Nanobody design against an RNA-binding S4 domain-containing protein

The target is an RNA-binding S4 domain-containing protein from Acetobacteraceae, and the sequence used here may be a single domain of it.

Target sequence: MAEGGEDRDWQRLDKWLWCARVAKTRAACSRMVEAGSVRINRQPTDKPHARLRPGDVLTLALGSPERGSVRIWRVLALGGRRGPASEARGLFEDLSAPPPSQQG

The site is a face of beta strands bordered by loops. On the target, the strands present a largely nonpolar patch made of V57, T59, A61, V70 and I72. Around it lie the positively charged R39, R42 and R74, a loop from S64 to G68, and a stretch from L95 to P99. The binder is a nanobody (VHH) of 119 residues.

Starting sequence: EVQLVESGGGLVQPGGSLTLSCAASGSLDGVLLMAWYRQAPGKKRELVAGIMGDGKPVYMDSVKGRFTISRDNAKNSVYLQMNSLRAEDTAVYYCAAFIFRGSDLTSYWGQGTLVTVSS

Modelled complex:
């Protein structure tokens, strides 16, 4: 009987953002999502409990109006806990700053 | 397959204005972001302004209020209007497109256009 596989592949968006140290608290991560600051793949979402999987592409509109920026990240792994910054960097790959050459 | 061609760079005096253009060949279906990046000597390439596939603009702090990004879908083009230029705006400006093909995100980059702000 095959039960394995389905439960290993996703995590709540707000928890993942918190594990990735996008904001200091899980509540702040949830507020980001509810404010429309996050897209999963091509779809904007306002649901902090949206399911996030390895391989998904996140678009994050970060910062205040005075400090706005955009990050485009590929999810590499799910977050088990909010660890140190070095552990958080292993959860994603930054796609918005490609190498200077070899792009096509 | 998408190719991007920038134009409009040049030498301009401080306080001046310049319009950069980016013409895309090929389909922009699936576009996540069209953006202008810049790279000054000795600095990392940085996002200057972008326009999301749904039309929402984003700007870096130091250019907000001075630069405006816009898109002309009929001409398959993106523009960066740069006003009140300063010496620190001197850089090579690159147009980029981030486009989904299925579940994969592919980036396309232009060759860059030089903007020099100097007396």
């Amino acid at each position: 009987m095959a039960e394995g596989g389905e439960d290993r592949d996703w995590q709540r968006l707000d928890k993942w953002l918190w594990c990735a140290r996008v904001a200091k608290t899980r509540a702040a991560c949830s507020r980001m999502v509810e404010a429309g600051s996050v897209r999963i793949n091509r779809q904007p979402t306002d649901k902090p409990h949206a399911r996030l999987r390895p391989g998904d592409v996140l678009t994050l509109a970060l910062g205040s109006p005075e400090r706005g920026s955009v990050r485009i990240w590929r999810v590499l792994a799910l977050g088990g806990r909010r660890g140190p910054a070095s552990e958080a960097r292993g959860l994603f790959e930054d796609l918005s700053a490609p190498p200077p050459s070899q792009q096509g | 397959e998408v190719q991007l061609v920038e134009s409009g760079g040049g030498l301009v005096q401080p306080g001046g204005s310049l319009t950069l253009s980016c013409a895309a060949s090929g389909s922009l279906d699936g576009v996540l972001l069209m953006a202008w990046y810049r790279q000054a000597p000795g600095k990392k390439r940085e996002l200057v302004a972008g326009i999301m596939g749904d039309g929402k603009p984003v700007y870096m702090d130091s250019v907000k209020g001075r630069f405006t990004i816009s898109r002309d879908n009929a001409k398959n083009s993106v523009y960066l209007q740069m006003n009140s230029l300063r010496a620190e705006d001197t850089a090579v400006y690159y147009c980029a497109a981030f486009i989904f093909r299925g579940s994969d995100l592919t980036s396309y980059w232009g060759q860059g256009t030089l903007v020099t702000v100097s007396s």

Residues are numbered sequentially along each chain, without an antibody numbering scheme, and from here on they belong to the binder unless marked as the target's. At the start, L32 and F98 rest on target I72, F100 lies against target N41, R42 and V57, and D54 forms a salt bridge with target R39. Every structure and outcome here is a computed prediction, not a laboratory measurement. Each variant is made from the best design so far, called the working design, and is compared with it.

Variant 1. For the S103->R variant, predicted binding to the target improves. S103, in CDR3, has no lasting contact with the target, and the arginine only grazes target R74. So faint a contact between like charges does not explain the gain. R103 is carried into the working design.

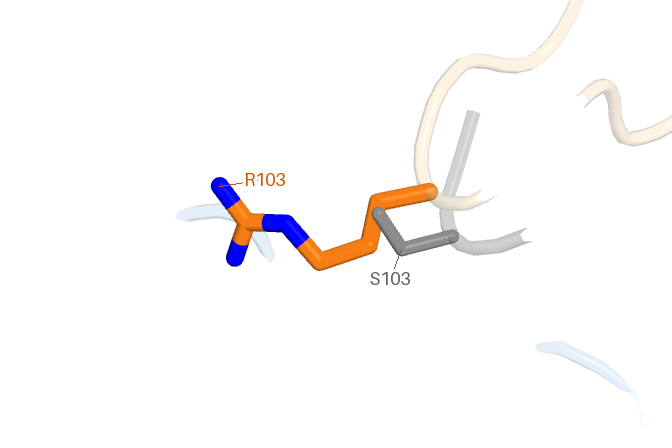
S103->R is shown with the old side chain in gray and the new one in orange; target residues, blue in the close-ups, are too distant to be drawn here. In every panel, a dashed line is a polar contact in that particular model; only those that persist from model to model count as bonds in the text.

Variant 2. With the working design as the baseline, G30->S with V58->Y raises predicted affinity. In CDR1, serine brushes target R42 as lightly as glycine does. In CDR2, tyrosine keeps the valine's contact with target V70 and also reaches target A61. Elsewhere, Y37 gains a hydrogen bond to the backbone of target S96, while L105 loses its contact with target V57. Wider coverage of the nonpolar patch may help, but neither substitution is tested alone. Both are kept.

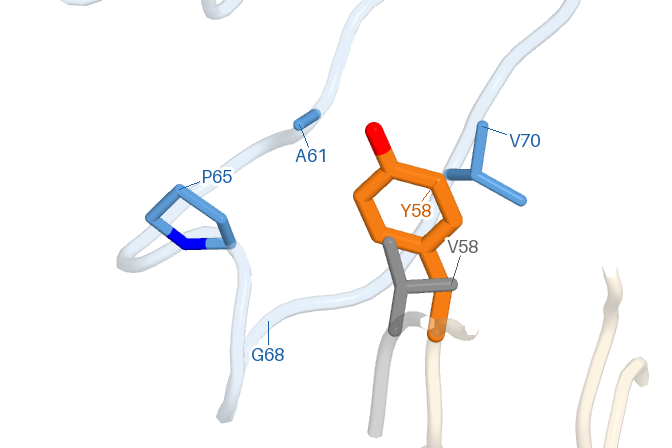
V58->Y is shown with target A61, P65, G68 and V70.

Variant 3. Together, S30->Y and F98->R are expected to make the nanobody bind far worse. In the working design, S30 is at the fringe of the interface by target R42, and F98 in CDR3 sits against target I72 and S96. The variant cannot be placed reliably on the target, so its contacts are unknown. Putting a charge where an aromatic ring meets an isoleucine is a plausible cause, although the bulky tyrosine could also contribute. Neither substitution is kept.

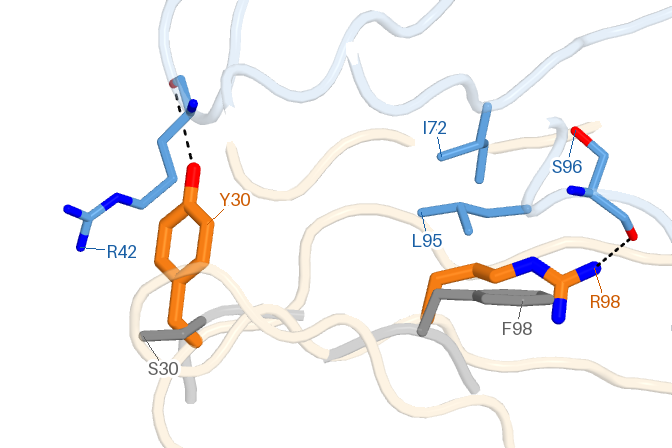
F98->R and S30->Y are shown with target R42, I72, L95 and S96.

Variant 4. For the variant with F100->S and L105->M, both in CDR3, modelled binding deteriorates sharply. F100 covers target N41, R42 and V57, whereas serine offers only a backbone hydrogen bond to target R42. At position 105, methionine keeps the leucine's contact with target L95 and trades target I72 for V57. Since that side chain stays nonpolar and engaged, loss of the ring at 100 seems the likelier cause. The working design is unchanged.

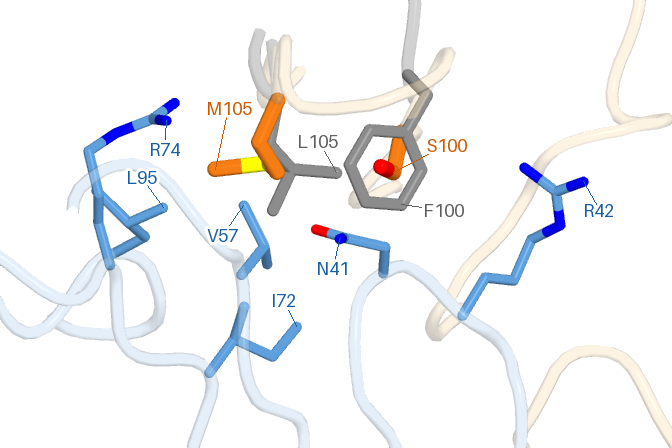
L105->M and F100->S are shown with target N41, R42, V57, I72, R74 and L95.

Variant 5. Relative to the working design, F100->A with D104->F greatly lowers predicted affinity. Alanine is probably too short to span target N41, R42 and V57 as F100 does, and phenylalanine cannot replace the salt bridge between D104, also in CDR3, and target R74. No dependable bound arrangement emerges, and either loss could be responsible. Both substitutions are dropped.

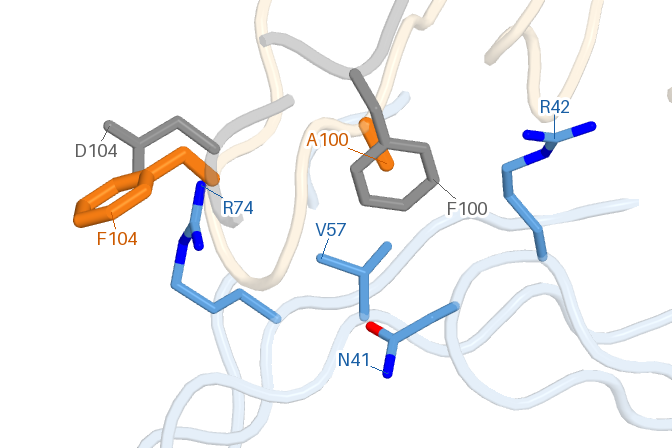
F100->A and D104->F are shown with target N41, R42, V57 and R74.

Variant 6. On its own, L32->F is predicted to make the nanobody bind far worse. L32, in CDR1, rests on target I72, and with phenylalanine there the position of the nanobody becomes uncertain. Both side chains are hydrophobic, so the result suggests a limit on size or shape: a rigid, flat ring may not fit where the smaller, branched leucine does. L32 stays.

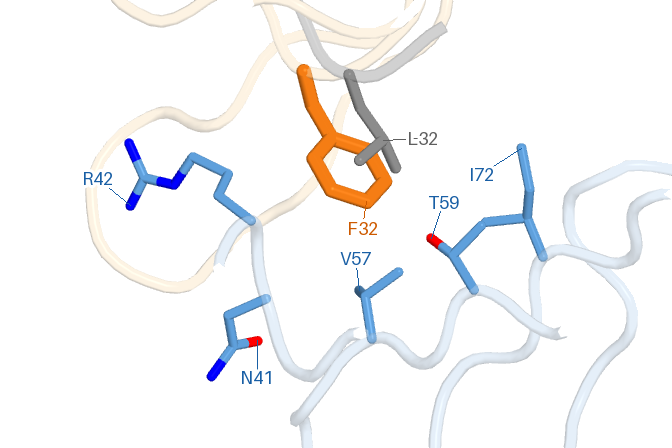
L32->F is shown with target N41, R42, V57, T59 and I72.

Variant 7. For the variant combining L32->F and F100->Y, computed binding deteriorates severely. The substitutions affect the leucine on target I72 and the ring on target N41, R42 and V57, and the resulting complex is too uncertain to read. L32->F already causes a large drop alone, so tyrosine at 100 evidently fails to rescue it, but its own effect is unknown. Neither is adopted.

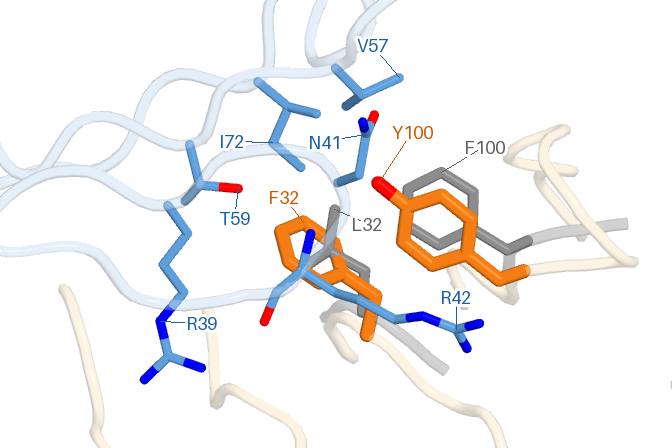
L32->F and F100->Y are shown with target R39, N41, R42, V57, T59 and I72.

Variant 8. Against the working design, D54->T with F98->P lowers expected affinity by a wide margin. Threonine lacks the charge that pairs D54, in CDR2, with target R39. Proline removes the ring lying on target I72 and S96, and it also constrains the backbone, which could reshape CDR3. Without a trustworthy model of the complex, these remain possibilities. The working design stays as it is.

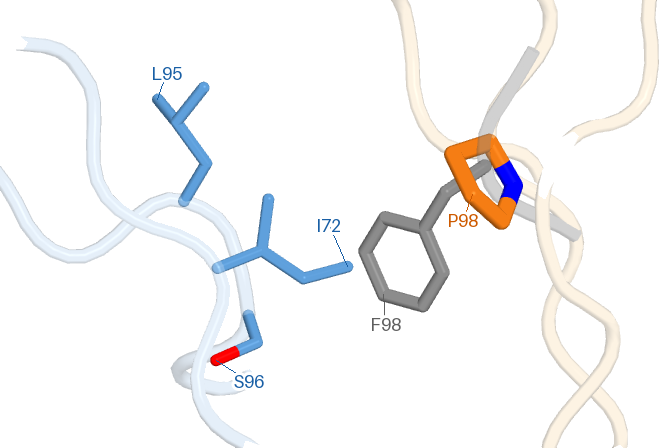
F98->P is shown with target I72, L95 and S96, with the variant laid onto the earlier design's pose.

Variant 9. With S30->D and Y58->V, the nanobody is predicted to bind about as well as before. Aspartate turns a glancing contact with target R42 into close packing and a salt bridge, while valine keeps target V70 but gives up target A61. Elsewhere, G102 gains a backbone hydrogen bond to target R42 and L105 regains target V57. L33 loses target I72, M52 loses target T59, and Y37 loses its hydrogen bond to target S96. The gains and losses may offset each other. The working design retains S30 and Y58.

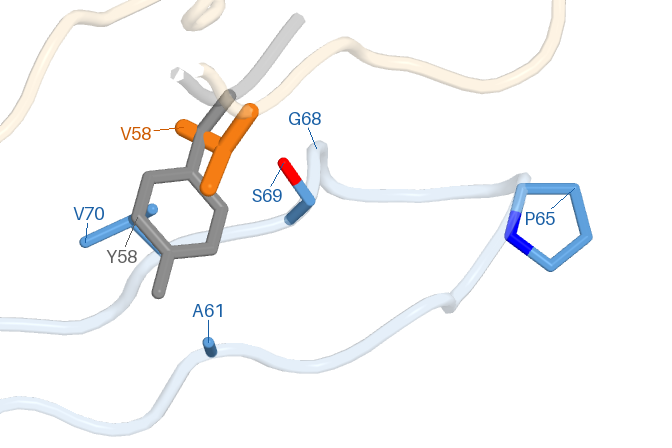
Y58->V is shown with target A61, P65, G68, S69 and V70.

Variant 10. For the D54->L and R103->Q variant, predicted binding weakens greatly. Leucine is close to aspartate in size but cannot form its salt bridge with target R39. R103 only skims target P54, G55 and R74, and the new side chains cannot be located with confidence. The lost charge pair is an obvious suspect, yet R103 helps in variant 1 with very little contact, so its replacement may matter too. Neither substitution is carried forward.

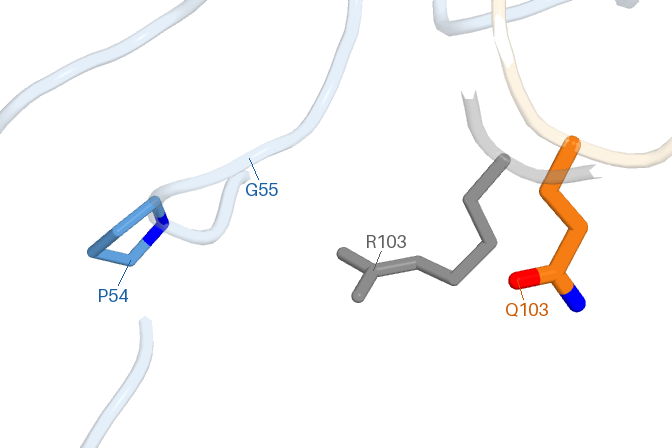
R103->Q is shown with target P54 and G55.

Variant 11. Compared with the working design, D54->F with F98->M sharply lowers modelled affinity. Phenylalanine at 54 takes away the acidic partner of target R39. Methionine at 98 is still nonpolar, but its flexible chain may cover target I72 and S96 less well than a ring. The prediction settles on no clear binding mode, and the two effects cannot be separated. D54 and F98 remain.

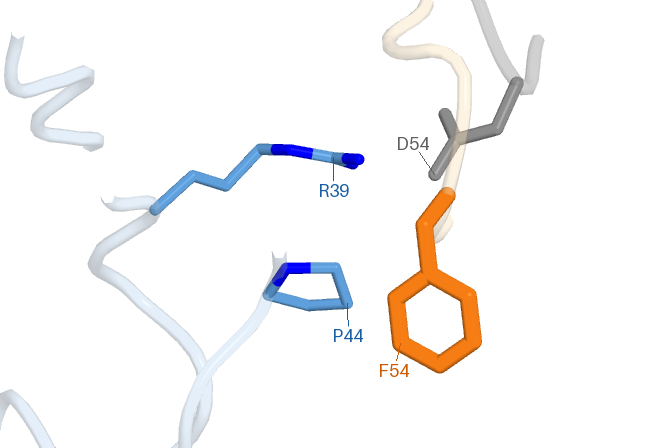
D54->F is shown with target R39 and P44.

Variant 12. The CDR2 pair M52->F and Y58->E is predicted to make the nanobody bind better. Phenylalanine lies against target R39 and T59, as methionine does, and glutamate keeps the tyrosine's contacts with target A61 and V70. L105 regains target V57, while L33 eases away from target I72 and Y37 loses its hydrogen bond to the backbone of target S96. The substituted positions keep the same partners, so the contacts give no clear explanation. An aromatic ring may sit well against the arginine's flat, charged group, and an added negative charge may suit an arginine-rich site, though E58 shows no salt bridge. Both substitutions enter the working design.

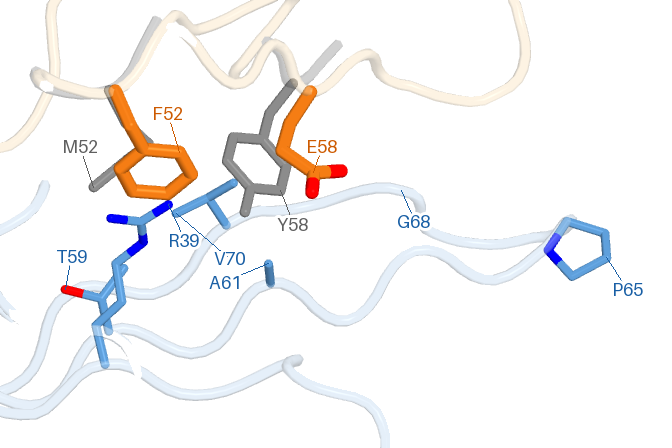
Y58->E and M52->F are shown with target R39, T59, A61, P65, G68 and V70.

Variant 13. For the variant with D54->E and F100->M, predicted binding is essentially unchanged. Glutamate preserves the salt bridge with target R39, and methionine covers target N41, R42 and V57 as phenylalanine does. L32 also gains contact with target R42, and R103 settles against target G55 and hydrogen bonds to the backbone of target P54, with no clear net benefit. The result suggests that charge at 54 and nonpolar bulk at 100 matter more than the exact residue. The working design keeps D54 and F100.

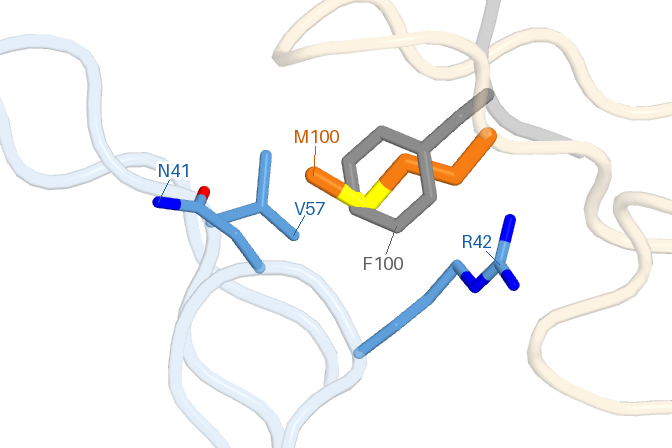
F100->M is shown with target N41, R42 and V57.

Variant 14. Taking the working design as the baseline, F100->D greatly lowers computed affinity. The ring on target N41, R42 and V57 is gone, and no reliable complex is found. Aspartate might seem a natural partner for target R42, but it is short and charged, and probably a poor neighbor for target V57. This single substitution isolates the importance of position 100 and agrees with the serine, alanine and methionine variants. F100 stays.

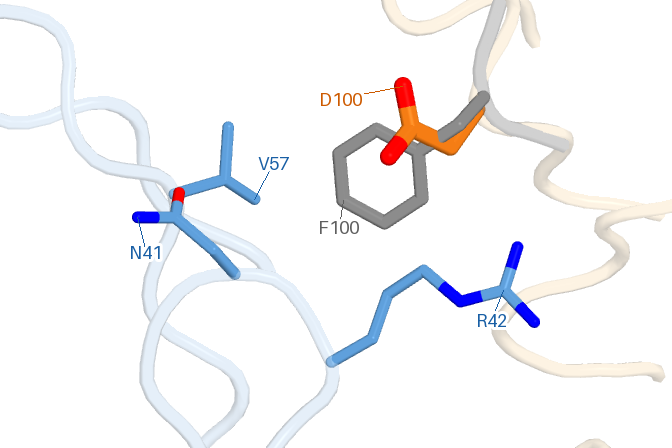
F100->D is shown with target N41, R42 and V57.

Variant 15. Together, L33->I and D54->G are expected to make the nanobody bind worse. In CDR1, L33 is in light contact with target V70 and I72, whereas isoleucine sits firmly on target V70; its neighbor L32 loses target I72. Glycine at 54 gives up the salt bridge with target R39 and makes no stable contact. Either loss could explain the decline. The drop is milder than in the earlier variants lacking an acid at 54, which suggests that the missing salt bridge is not the whole cause in those. Neither substitution is kept.

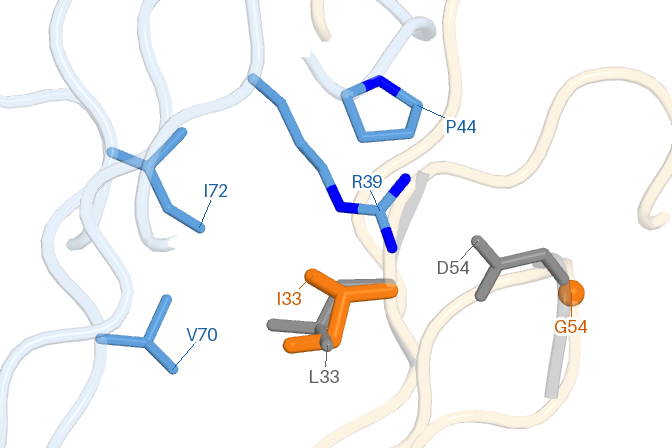
L33->I and D54->G are shown with target R39, P44, V70 and I72.

Variant 16. For the F52->D and D54->T variant, modelled binding deteriorates steeply. The ring against target R39 and T59 is removed along with the acid that pairs with target R39, and the nanobody has no well-defined position on the target. An aspartate at 52 apparently cannot stand in for that combination of packing and charge. Both substitutions are discarded.

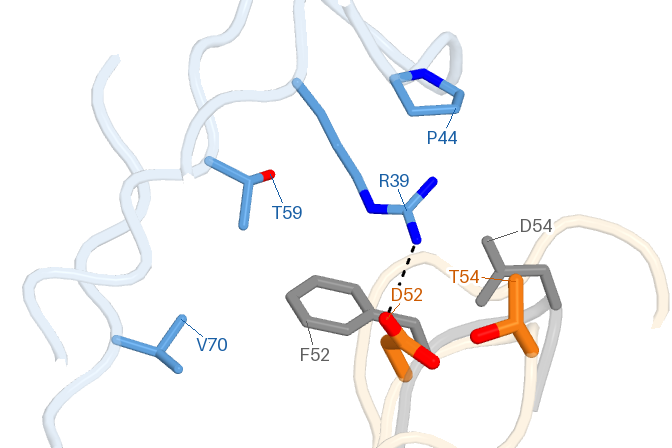
F52->D and D54->T are shown with target R39, P44, T59 and V70.

The best design overall is variant 12, which is predicted to bind far better than the starting nanobody. Relative to the start, it carries G30->S, M52->F, V58->E and S103->R.

Final sequence: EVQLVESGGGLVQPGGSLTLSCAASGSLDSVLLMAWYRQAPGKKRELVAGIFGDGKPEYMDSVKGRFTISRDNAKNSVYLQMNSLRAEDTAVYYCAAFIFRGRDLTSYWGQGTLVTVSS

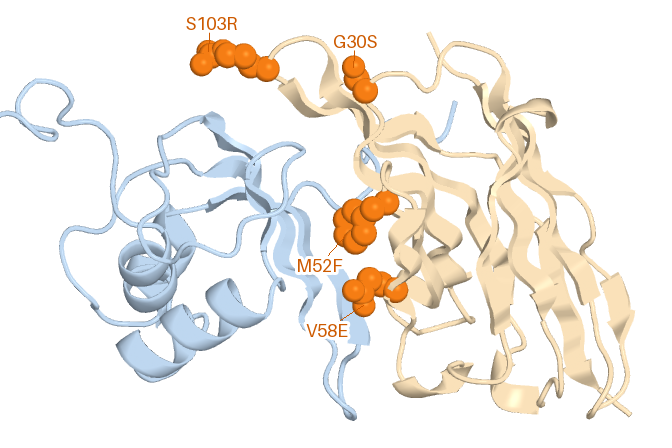
The whole final complex is shown with the target in pale blue, the binder in pale orange and the side chains that differ from the start as orange spheres.

The final interface is modelled with confidence. It includes a hydrogen bond from S30 to target R42 and framework contacts that no variant tests directly. L47 rests on target V70, and R45 and W109 lie against target A97 and P98. R45 also hydrogen bonds to the backbone of target S96, and D61 to the backbone of target E66 and R67.

For this target, the predictions favor well-fitted nonpolar side chains over the strands. That means leucine at 32 against target I72, and a large hydrophobic residue, phenylalanine or methionine, at 100 against target N41, R42 and V57. Phenylalanine at 98 also appears worth keeping, though it is only ever replaced alongside another substitution. At target R39, the predictions favor aspartate or glutamate at 54 beside a nonpolar residue at 52, with F52 and E58 the best pairing tried. Arginine is favored over serine at 103 for reasons the contacts leave open. Position 58 accommodates valine, tyrosine or glutamate, and position 30 accommodates glycine, serine or aspartate. The changes to avoid, by these predictions, are phenylalanine at 32, a small or acidic residue at 100, loss of the acid at 54 and, less certainly, replacement of the ring at 98 or an aspartate at 52.